# Refining a nanobody against a pseudouridine synthase domain

The target was a pseudouridine synthase RsuA/RluA-like domain-containing protein from Saprospirales, possibly just one domain of the full protein. Enzymes of this family convert uridine in RNA to pseudouridine.

Target sequence: MLQIHIIKETKDWMVISKPAGIQVERNPFGPSVESLVYAHLEAERRNPYVGIVHRLDRVTTGVVLVAKHRSVLRKLNRQFVEKDVRKTYLAAVSQPPPSEQGTLHHWLEKDRAAKRAIVHKEPIGKARECLLNYKVLTTTSDNRTLLELEPLTGRYHQIRAQLAFEGCPVAGDVHYGAAQPYQDHHIMLHAWKLEFFDERKKDRRLVEAPLPEWAEALK

The site spanned a helix end, neighboring loops and several strands, mixing charged side chains with hydrophobic ones. The binder was a 124-residue nanobody, numbered sequentially along its chain rather than by an antibody scheme.

Starting nanobody: QVQLVESGGGLVQPGGSLRLSCAASGFTGSPNLMAWFRQAPGKEREGVSWLNVKSGRTTYVDSVKDRFTISRHNANNTVYLQMNMLKPEDTAIYYCAAYVNVGGGGFDGDLIYWGQGTQVTVSS

Predicted structure:
């Protein structure tokens, strides 16, 4: 039975650790972050509000911030729009990028038929600019590499697509060219940390998901 | 029409200091995030520092942390990069960038504007 892991819960919001294999928003085919949070909150009140603030890909694990009230959703959405939220990811790749750190700067468009992002190194057509900061945390003797990532834009499949374009697809991400799968609907990409402003406390919050086994092994 | 104009680059000896300026104009509102990027000879452009315009929060890449300071003037759209303890590896063209959300939620609605760049050279 798939169960939700709550990292932090307040009167206004909660942060959960999303498992791989489920999407954030409700769907008719199985559990989602939204439906699991609803079930959790329903234990304390009828018809609770669940406000989806941001999403992770189905295959991605890690932090998801959820609003418990409509007014809180509006305030949190404003922070995402105003870039007052910082998101830090971890990824495993089969070989290090050319530099120990840098910024990947590309133009990305969604291919709806193929359900994937197409990345270009120059502006073209309807492709939109995307920026991804990275740094290498560790590289093993067999070139397995742990990356720390900070997306500066939030395009469709951005991290997966930009890393693949640079020759460093996320481990397990066969849709973007990894040599081998990892687990069913699960790639080695993890939404590790989320930093945002807590309006009630008038203070910034840093919330951290536990590391997955693959990341622990590489630290 | 949005314009970003960098100034303050130049030649400086190792250990020296420079202050870069970025004058931003032509926005209907304020940008959400201002940033400095740099491109060293033969390398890709990389981020250096970011300033959230509303909150004042700043972020730096590790290689410049504690040496560089991003700041803004309260009354206008000018952003600065104070660069101290400069090293030869800081030699690059420095670019100002501004992030503007033009509708849609979160990070997906961003447009990014770039300045033309200003040269910083650190050598003896």
């Amino acid at each position: 039975m798939l169960q939700i892991h709550i990292i932090k819960e307040t009167k206004d919001w909660m942060v959960i650790s999303k498992p791989a294999g489920i999407q954030v928003e409700r769907n008719p085919f199985g559990p989602s972050v939204e439906s699991l949070v609803y079930a959790h909150l329903e234990a304390e009140r009828r018809n609770p509000y669940v406000g989806i603030v941001h999403r992770l890909d189905r295959v991605t694990t890690g932090v998801v911030l959820v609003a418990k009230h409509r007014s809180v959703l509006r305030k949190l959405n404003r922070q995402f729009v105003e870039k007052d939220v910082r998101k830090t990811y971890l990824a495993a790749v089969s070989q290090p990028p050319p530099s120990e750190q840098g910024t990947l700067h590309h133009w990305l468009e969604k291919d709806r038929a193929a359900k994937r992002a197409i990345v270009h190194k120059e502006p073209i057509g309807k492709a939109r600019e995307c920026l991804l900061n990275y740094k290498v945390l560790t590289t093993t003797s067999d070139n397995r590499t742990l990356l720390e990532l900070e997306p500066l834009t939030g395009r469709y499949h951005q991290i997966r697509a930009q890393l693949a374009f640079e020759g460093c697809p996320v481990a397990g991400d066969v849709h973007y060219g990894a040599a081998q799968p990892y687990q069913d609907h699960h790639i080695m990409l993890h939404a590790w940390k989320l930093e945002f402003f807590d309006e009630r406390k008038k203070d910034r919050r840093l919330v951290e998901a536990p590391l997955p086994e693959w990341a622990e092994a590489l630290k | 029409q949005v314009q970003l104009v960098e100034s303050g680059g130049g030649l400086v000896q190792p250990g020296g200091s420079l202050r870069l300026s970025c004058a931003a104009s032509g926005f209907t509102g304020s940008p959400n995030l201002m940033a400095w990027f740099r491109q060293a000879p033969g390398k890709e452009r990389e981020g250096v520092s970011w300033l959230n315009v509303k909150s004042g929060r700043t972020t730096y890449v590790d290689s410049v942390k504690d040496r560089f300071t991003i700041s803004r003037h309260n009354a206008n759209n000018t952003v600065y990069l104070q660069m101290n303890m400069l090293k030869p590896e800081d030699t690059a063209i420095y670019y100002c960038a501004a992030y503007v959300n033009v509708g849609g939620g979160g990070f997906d609605g961003d447009l990014i504007y770039w300045g033309q760049g200003t040269q910083v050279t650190v050598s003896s």

Every structure and outcome here was a computed prediction, not a laboratory measurement. Each mutant was made from, and compared with, the best design up to that point, called the parent sequence.

## 1. L33M and G104L

Binder L33, in CDR1, rested against target K83, while G104, in CDR3, made no lasting contact. For the binder carrying L33M and G104L, the predicted association was on par with that of the parent sequence, which was retained.

M33 still lay against K83, and L104 only grazed target V81. Binder R57 switched its salt bridge from target D84 to E195. Flexible methionine apparently filled leucine's role, while the new leucine added little.

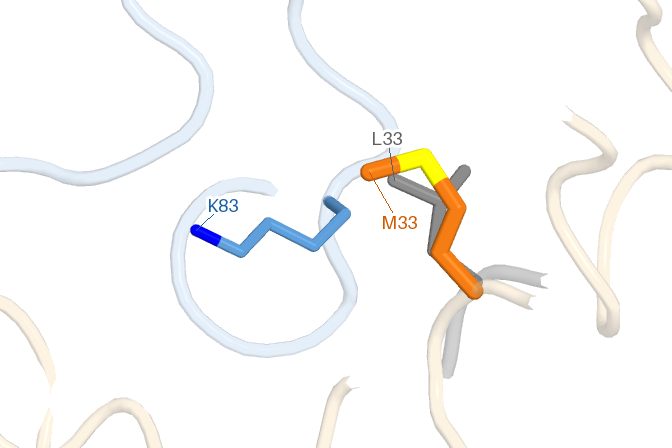
L33M beside target K83, with the old side chain gray, the new one orange and target residues blue. The close-ups each come from a single predicted structure, whose polar contacts are dashed; only those that persist from model to model count as bonds in the text.

## 2. N32R and T59E

Binder N32, in CDR1, packed against target E82, and T59, in CDR2, brushed target R86. By prediction, the N32R/T59E mutant should bind far less avidly than the parent sequence.

No reliable binding arrangement emerged. Each new charge looked complementary to a nearby target residue, but opposite charges help only when geometry lets them meet. Neither mutation could be blamed individually.

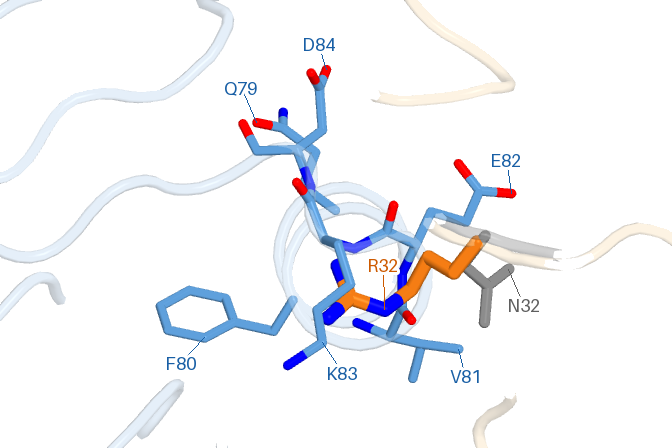
N32R laid onto the earlier design's pose, near target V81, E82 and K83.

## 3. D108M

Binder D108, in CDR3, formed a salt bridge with target R155 and backbone hydrogen bonds to target R128 and R155. Where D108M was made, predicted affinity fell steeply.

The mutant could not be placed on the target with confidence. Methionine cannot pair with arginine's charge, and losing that anchor may also have unsettled the loop's backbone bonds.

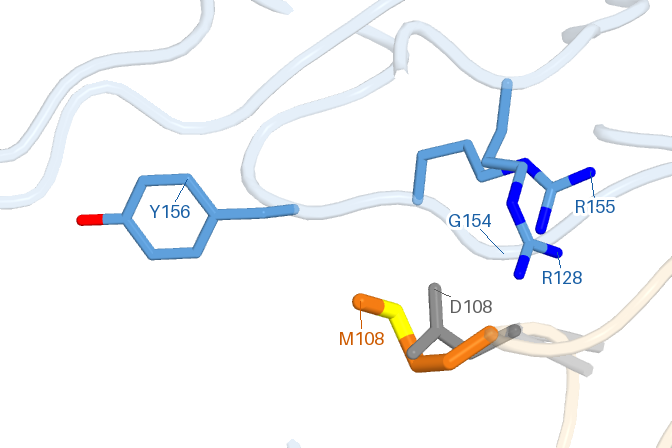
D108M near target R128, G154, R155 and Y156.

## 4. F107E

Binder F107, in CDR3, lay against target K83, K87, T153 and G154, sharing a backbone hydrogen bond with G154. The predicted effect of F107E on binding was favorable, and this mutant became the parent sequence.

E107 formed a salt bridge with K87 and packed against target F80 and G154. Glutamate probably suited this lysine-flanked spot because it offered both a negative tip and a short hydrocarbon stem for packing.

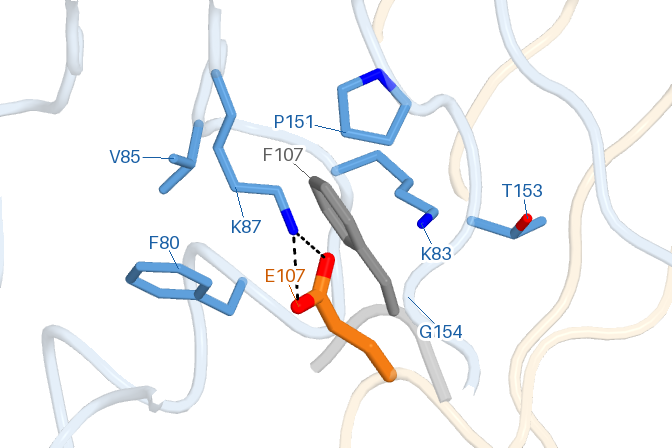
F107E among target F80, K83, K87, T153 and G154.

## 5. N101I and E107K

In the binder's CDR3, N101 touched target V81, while E107 paired with target K87 and contacted F80 and G154. With N101I and E107K, the binder was expected to bind much worse.

Its position on the target became uncertain. Placing a positive charge beside target K83 and K87 was a plausible cause, although a contribution from N101I could not be excluded.

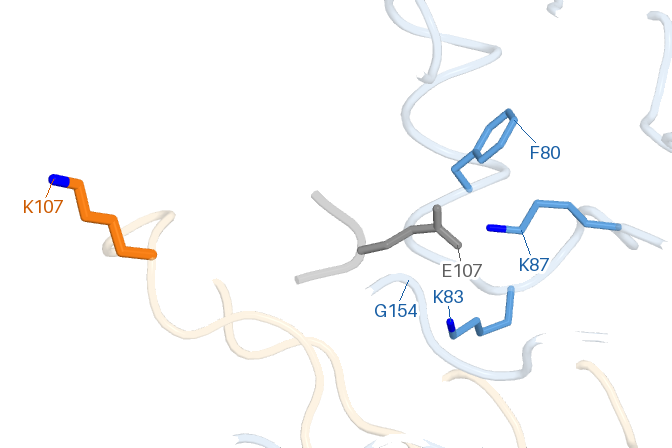
E107K laid onto the earlier design's pose, near target F80, K83, K87 and G154.

## 6. E107D

This mutation shortened binder E107, which reached target F80, G154 and K87, by one methylene group. E107D was instructive because it severely impaired predicted binding.

D107 formed salt bridges with both target K83 and K87 and still touched G154, but it lost F80. Charge alone was evidently insufficient. Glutamate's extra reach probably mattered, though the contacts did not fully account for so large a penalty.

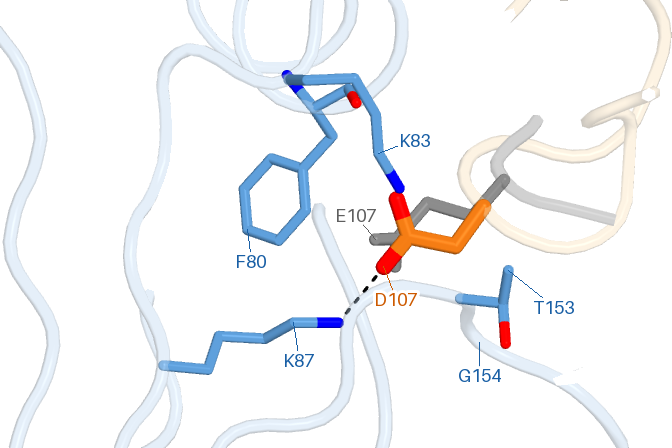
E107D among target F80, K83, K87, T153 and G154.

## 7. N32A and S55D

Binder N32 lay against target E82, and S55, in CDR2, was by now only lightly touching target D84. For the binder carrying N32A and S55D, the modelled association was strongly disfavored relative to the parent sequence.

Neither new residue held a contact, and the nanobody shifted. Binder N52 lost its hydrogen bonds to the backbone of target E82 and K83, and binder E107 left target F80. Lost packing at position 32, repulsion between binder D55 and target D84, or both could have been responsible.

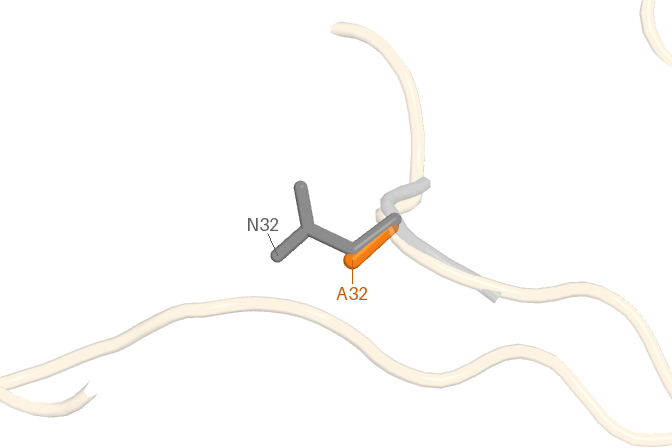
N32A with the old binder laid onto the new pose, where no target residue was close enough to draw.

## 8. N52R

Binder N52, in CDR2, hydrogen-bonded to the backbone of target E82 and K83. According to the prediction, the N52R mutant should bind more avidly than the parent sequence, which it replaced.

R52 kept the K83 bond, gave up the one to E82 and packed against target D84. Binder N32 also gained a hydrogen bond to the backbone of target V81. A long, positive hydrogen-bond donor seemed well suited to this stretch of acidic side chains and accessible backbone.

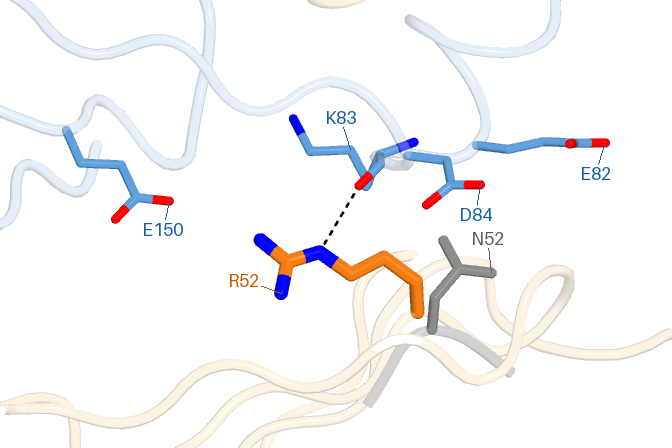
N52R near target E82, K83, D84 and E150.

## 9. N32D

Binder N32 now bonded to the backbone of target V81 as well as touching E82. Where N32D was made, computed affinity dropped sharply.

D32 still touched E82 but lost the hydrogen bond, and binder E107 lost a salt bridge it had acquired with target K83. Aspartate matches asparagine in size, yet its side chain cannot donate a hydrogen bond and it brought negative charge beside E82. Both differences probably hurt.

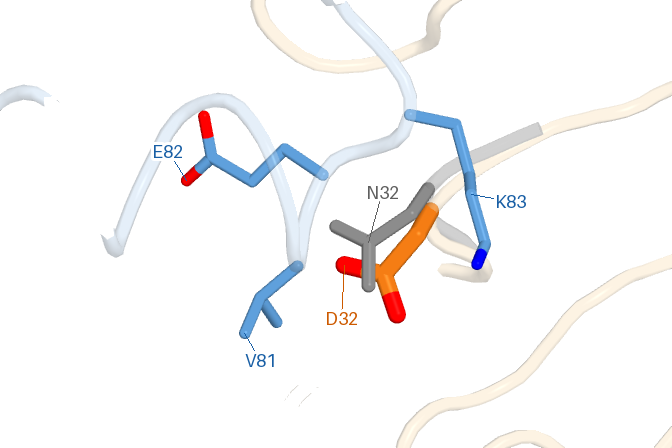
N32D beside target V81, E82 and K83.

## 10. L33I

Binder L33 packed against target K83. The predicted effect of replacing it with its isomer, isoleucine, was highly detrimental.

I33 kept that contact, and binder V61 gained one with target Q101. However, CDR2 lost R52's packing and R57's salt bridge with target D84, along with K54's packing on target E82. Since methionine had been tolerated in mutant 1, isoleucine's branching next to the backbone may have disturbed the neighboring loop.

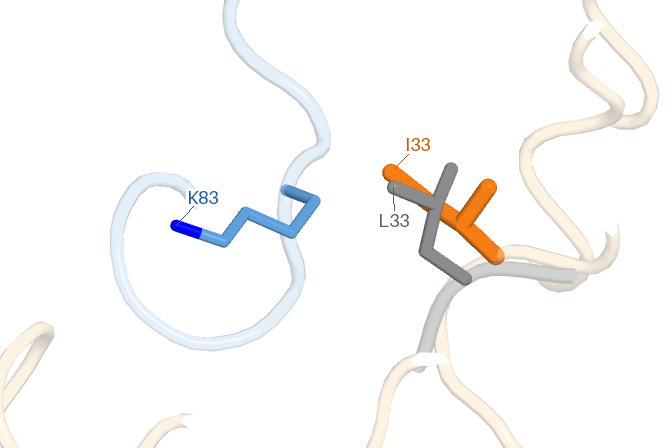
L33I beside target K83.

## 11. N32Y and I112N

Binder N32 engaged target V81 and E82, while I112, in CDR3, rested on target E129 and L131. With N32Y and I112N, the binder was predicted to bind far worse.

No dependable complex was obtained. Tyrosine may have crowded position 32, and asparagine put a polar group against the target's hydrophobic L131, but the two effects could not be separated.

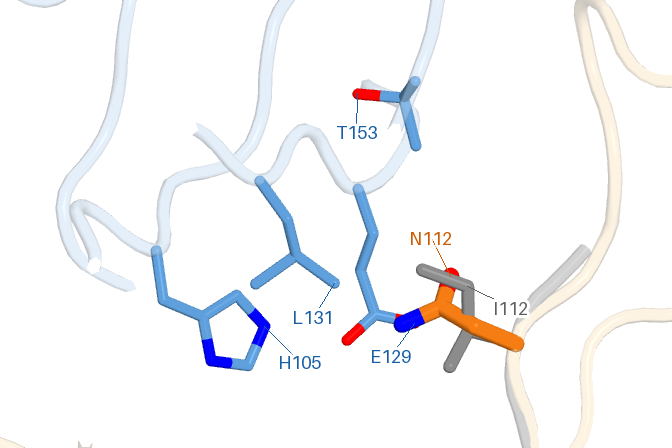
I112N laid onto the earlier design's pose, near target H105, E129, L131 and T153.

## 12. E107Y

In the current parent sequence, binder E107 touched target F80 and formed salt bridges with K83 and K87. E107Y was informative because it impaired predicted binding, though less drastically than E107D had.

Y107 preserved the F80 contact but neither salt bridge. Aspartate had kept charge pairing without that packing, and tyrosine did the reverse, suggesting that glutamate was favored for supplying both.

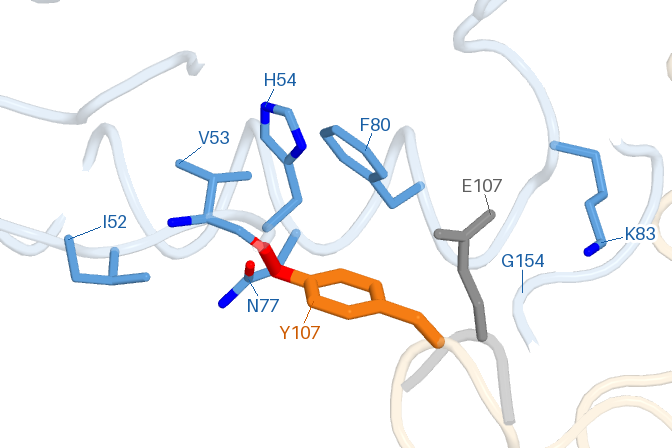
E107Y near target residues including N77, F80, K83 and G154.

## 13. K54R

Binder K54, in CDR2, packed against target E82 and formed a salt bridge with it. For the binder carrying K54R, the predicted association was about level with that of the parent sequence, which stayed in place.

R54 reproduced both interactions. Elsewhere, binder D110 gained a backbone hydrogen bond to target R128, and binder R52 lost its packing on target D84. Either long, positive side chain appeared adequate opposite E82.

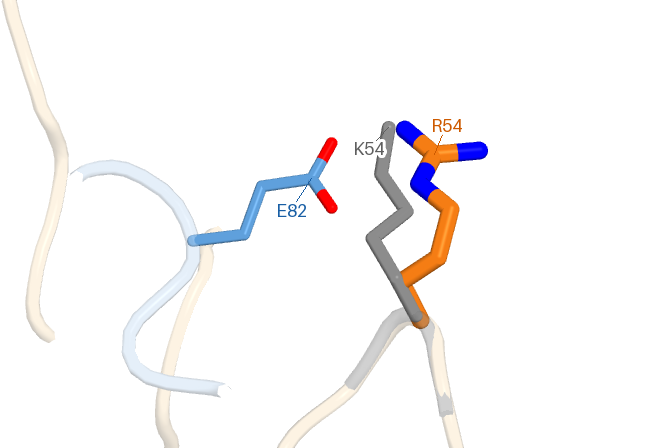
K54R beside target E82.

## 14. K54Y and L111F

Binder K54 paired with target E82, and L111, in CDR3, lay against target R128. In the model, the K54Y/L111F mutant should bind much less avidly than the parent sequence.

Both aromatic rings packed against the same partners, but the salt bridge to E82 vanished. Changes elsewhere matched those seen with K54R, which made the missing charge a reasonable suspect. L111F remained an alternative explanation.

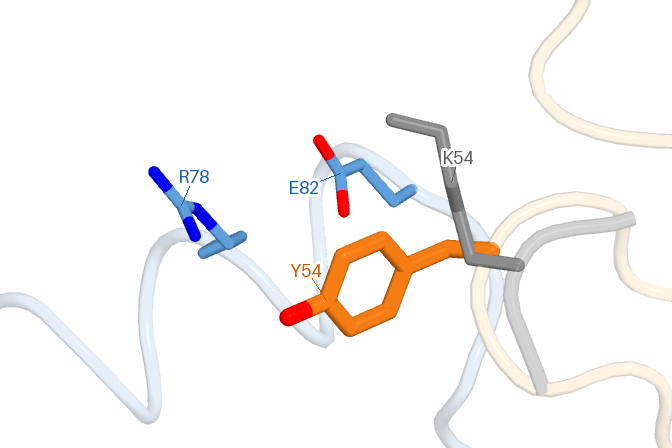
K54Y near target R78 and E82.

## 15. Y99R

Binder Y99, in CDR3, packed against target L131. Where Y99R was made, predicted affinity declined markedly.

R99 left L131, lay against target K83 and hydrogen-bonded to the backbone of target L152. Despite some new contacts nearby, binder N32 lost its bond to target V81, L33 lost target K83, and R57 lost its salt bridge to target D84. A positive charge probably fitted poorly between the target's leucines and lysine.

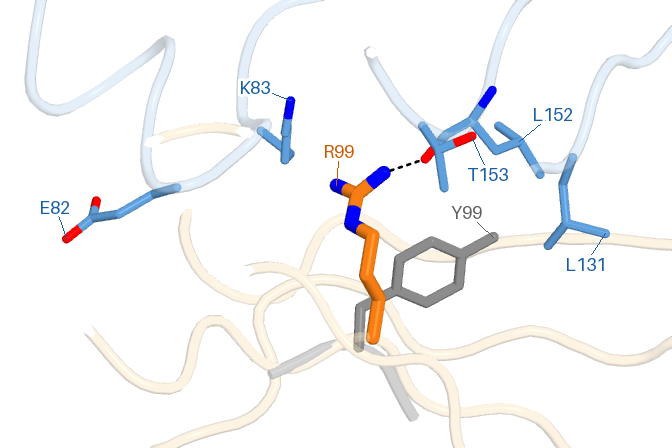
Y99R among target E82, K83, L131, L152 and T153.

## 16. Y99L and L111K

Binder Y99 rested on target L131, and binder L111 on target R128. The combined effect of Y99L and L111K on computed binding was favorable, and this mutant became the parent sequence.

L99 packed against target L152, while K111 made no persistent contact. Binder W50 gained packing and a hydrogen bond with target E150, and N32 reached target K83, although CDR2 gave up some contacts with target E82 and D84. A smaller hydrophobic residue at 99 may have let the surfaces settle together, but neither mutation was tested alone.

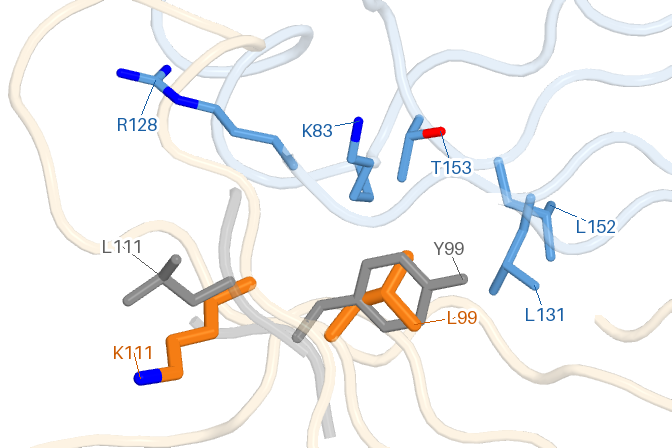
Y99L and L111K with target K83, R128, L131, L152 and T153.

## 17. N32R and I112L

Binder N32 bonded to the backbone of target V81 and touched E82 and K83, while binder I112 lay on target E129 and L131. With N32R and I112L, the binder was expected to bind far worse.

R32 kept the packing but lost the hydrogen bond, and L112 added target H105 to its contacts. CDR2 regained contacts with target E82 and D84, but binder W50 lost target E150 and R52 lost target R86. Every mutant replacing N32 had fared badly, which pointed toward N32R without clearing I112L.

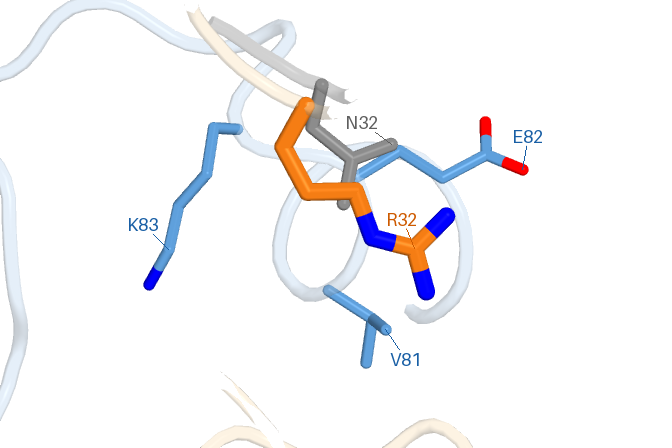
N32R beside target V81, E82 and K83.

## The resulting design

Mutant 16 was the best overall, carrying N52R, Y99L, F107E and L111K. Its interface was modelled with confidence, and it was predicted to bind far better than the starting nanobody.

Final nanobody: QVQLVESGGGLVQPGGSLRLSCAASGFTGSPNLMAWFRQAPGKEREGVSWLRVKSGRTTYVDSVKDRFTISRHNANNTVYLQMNMLKPEDTAIYYCAALVNVGGGGEDGDKIYWGQGTQVTVSS

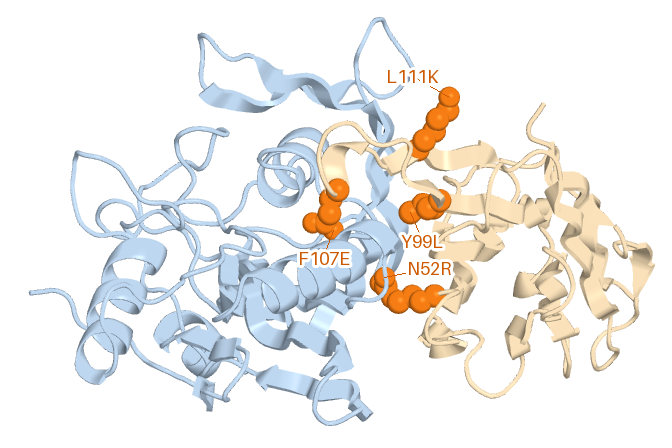
The whole final complex, with the target pale blue, the binder pale orange and side chains differing from the start shown as orange spheres.

## What the target wants from a binder

The predictions favored an acidic CDR3 facing the target's basic residues. Binder E107 paired with target K83 and K87 while reaching F80, D108 paired with target R128 and R155, and the unmutated D110 also paired with K83. Position 107 needed glutamate's length as well as its charge.

In CDR2 they favored positive side chains: arginine at 52, which finally bonded to the backbone of target K83 and V85 and paired with E150, and lysine or arginine at 54 opposite target E82. In CDR1, asparagine at 32 suited the backbone of target V81, and leucine or probably methionine suited position 33. Binder F37, W50, L99 and I112 together covered target L131 and L152 with hydrophobic side chains.

The single mutations to avoid on these predictions were aspartate at 32, isoleucine at 33, arginine at 99, aspartate or tyrosine at 107, and methionine at 108. Even conservative mutations could be costly, so matching charge or hydrophobicity appeared to help only when side-chain shape fitted too.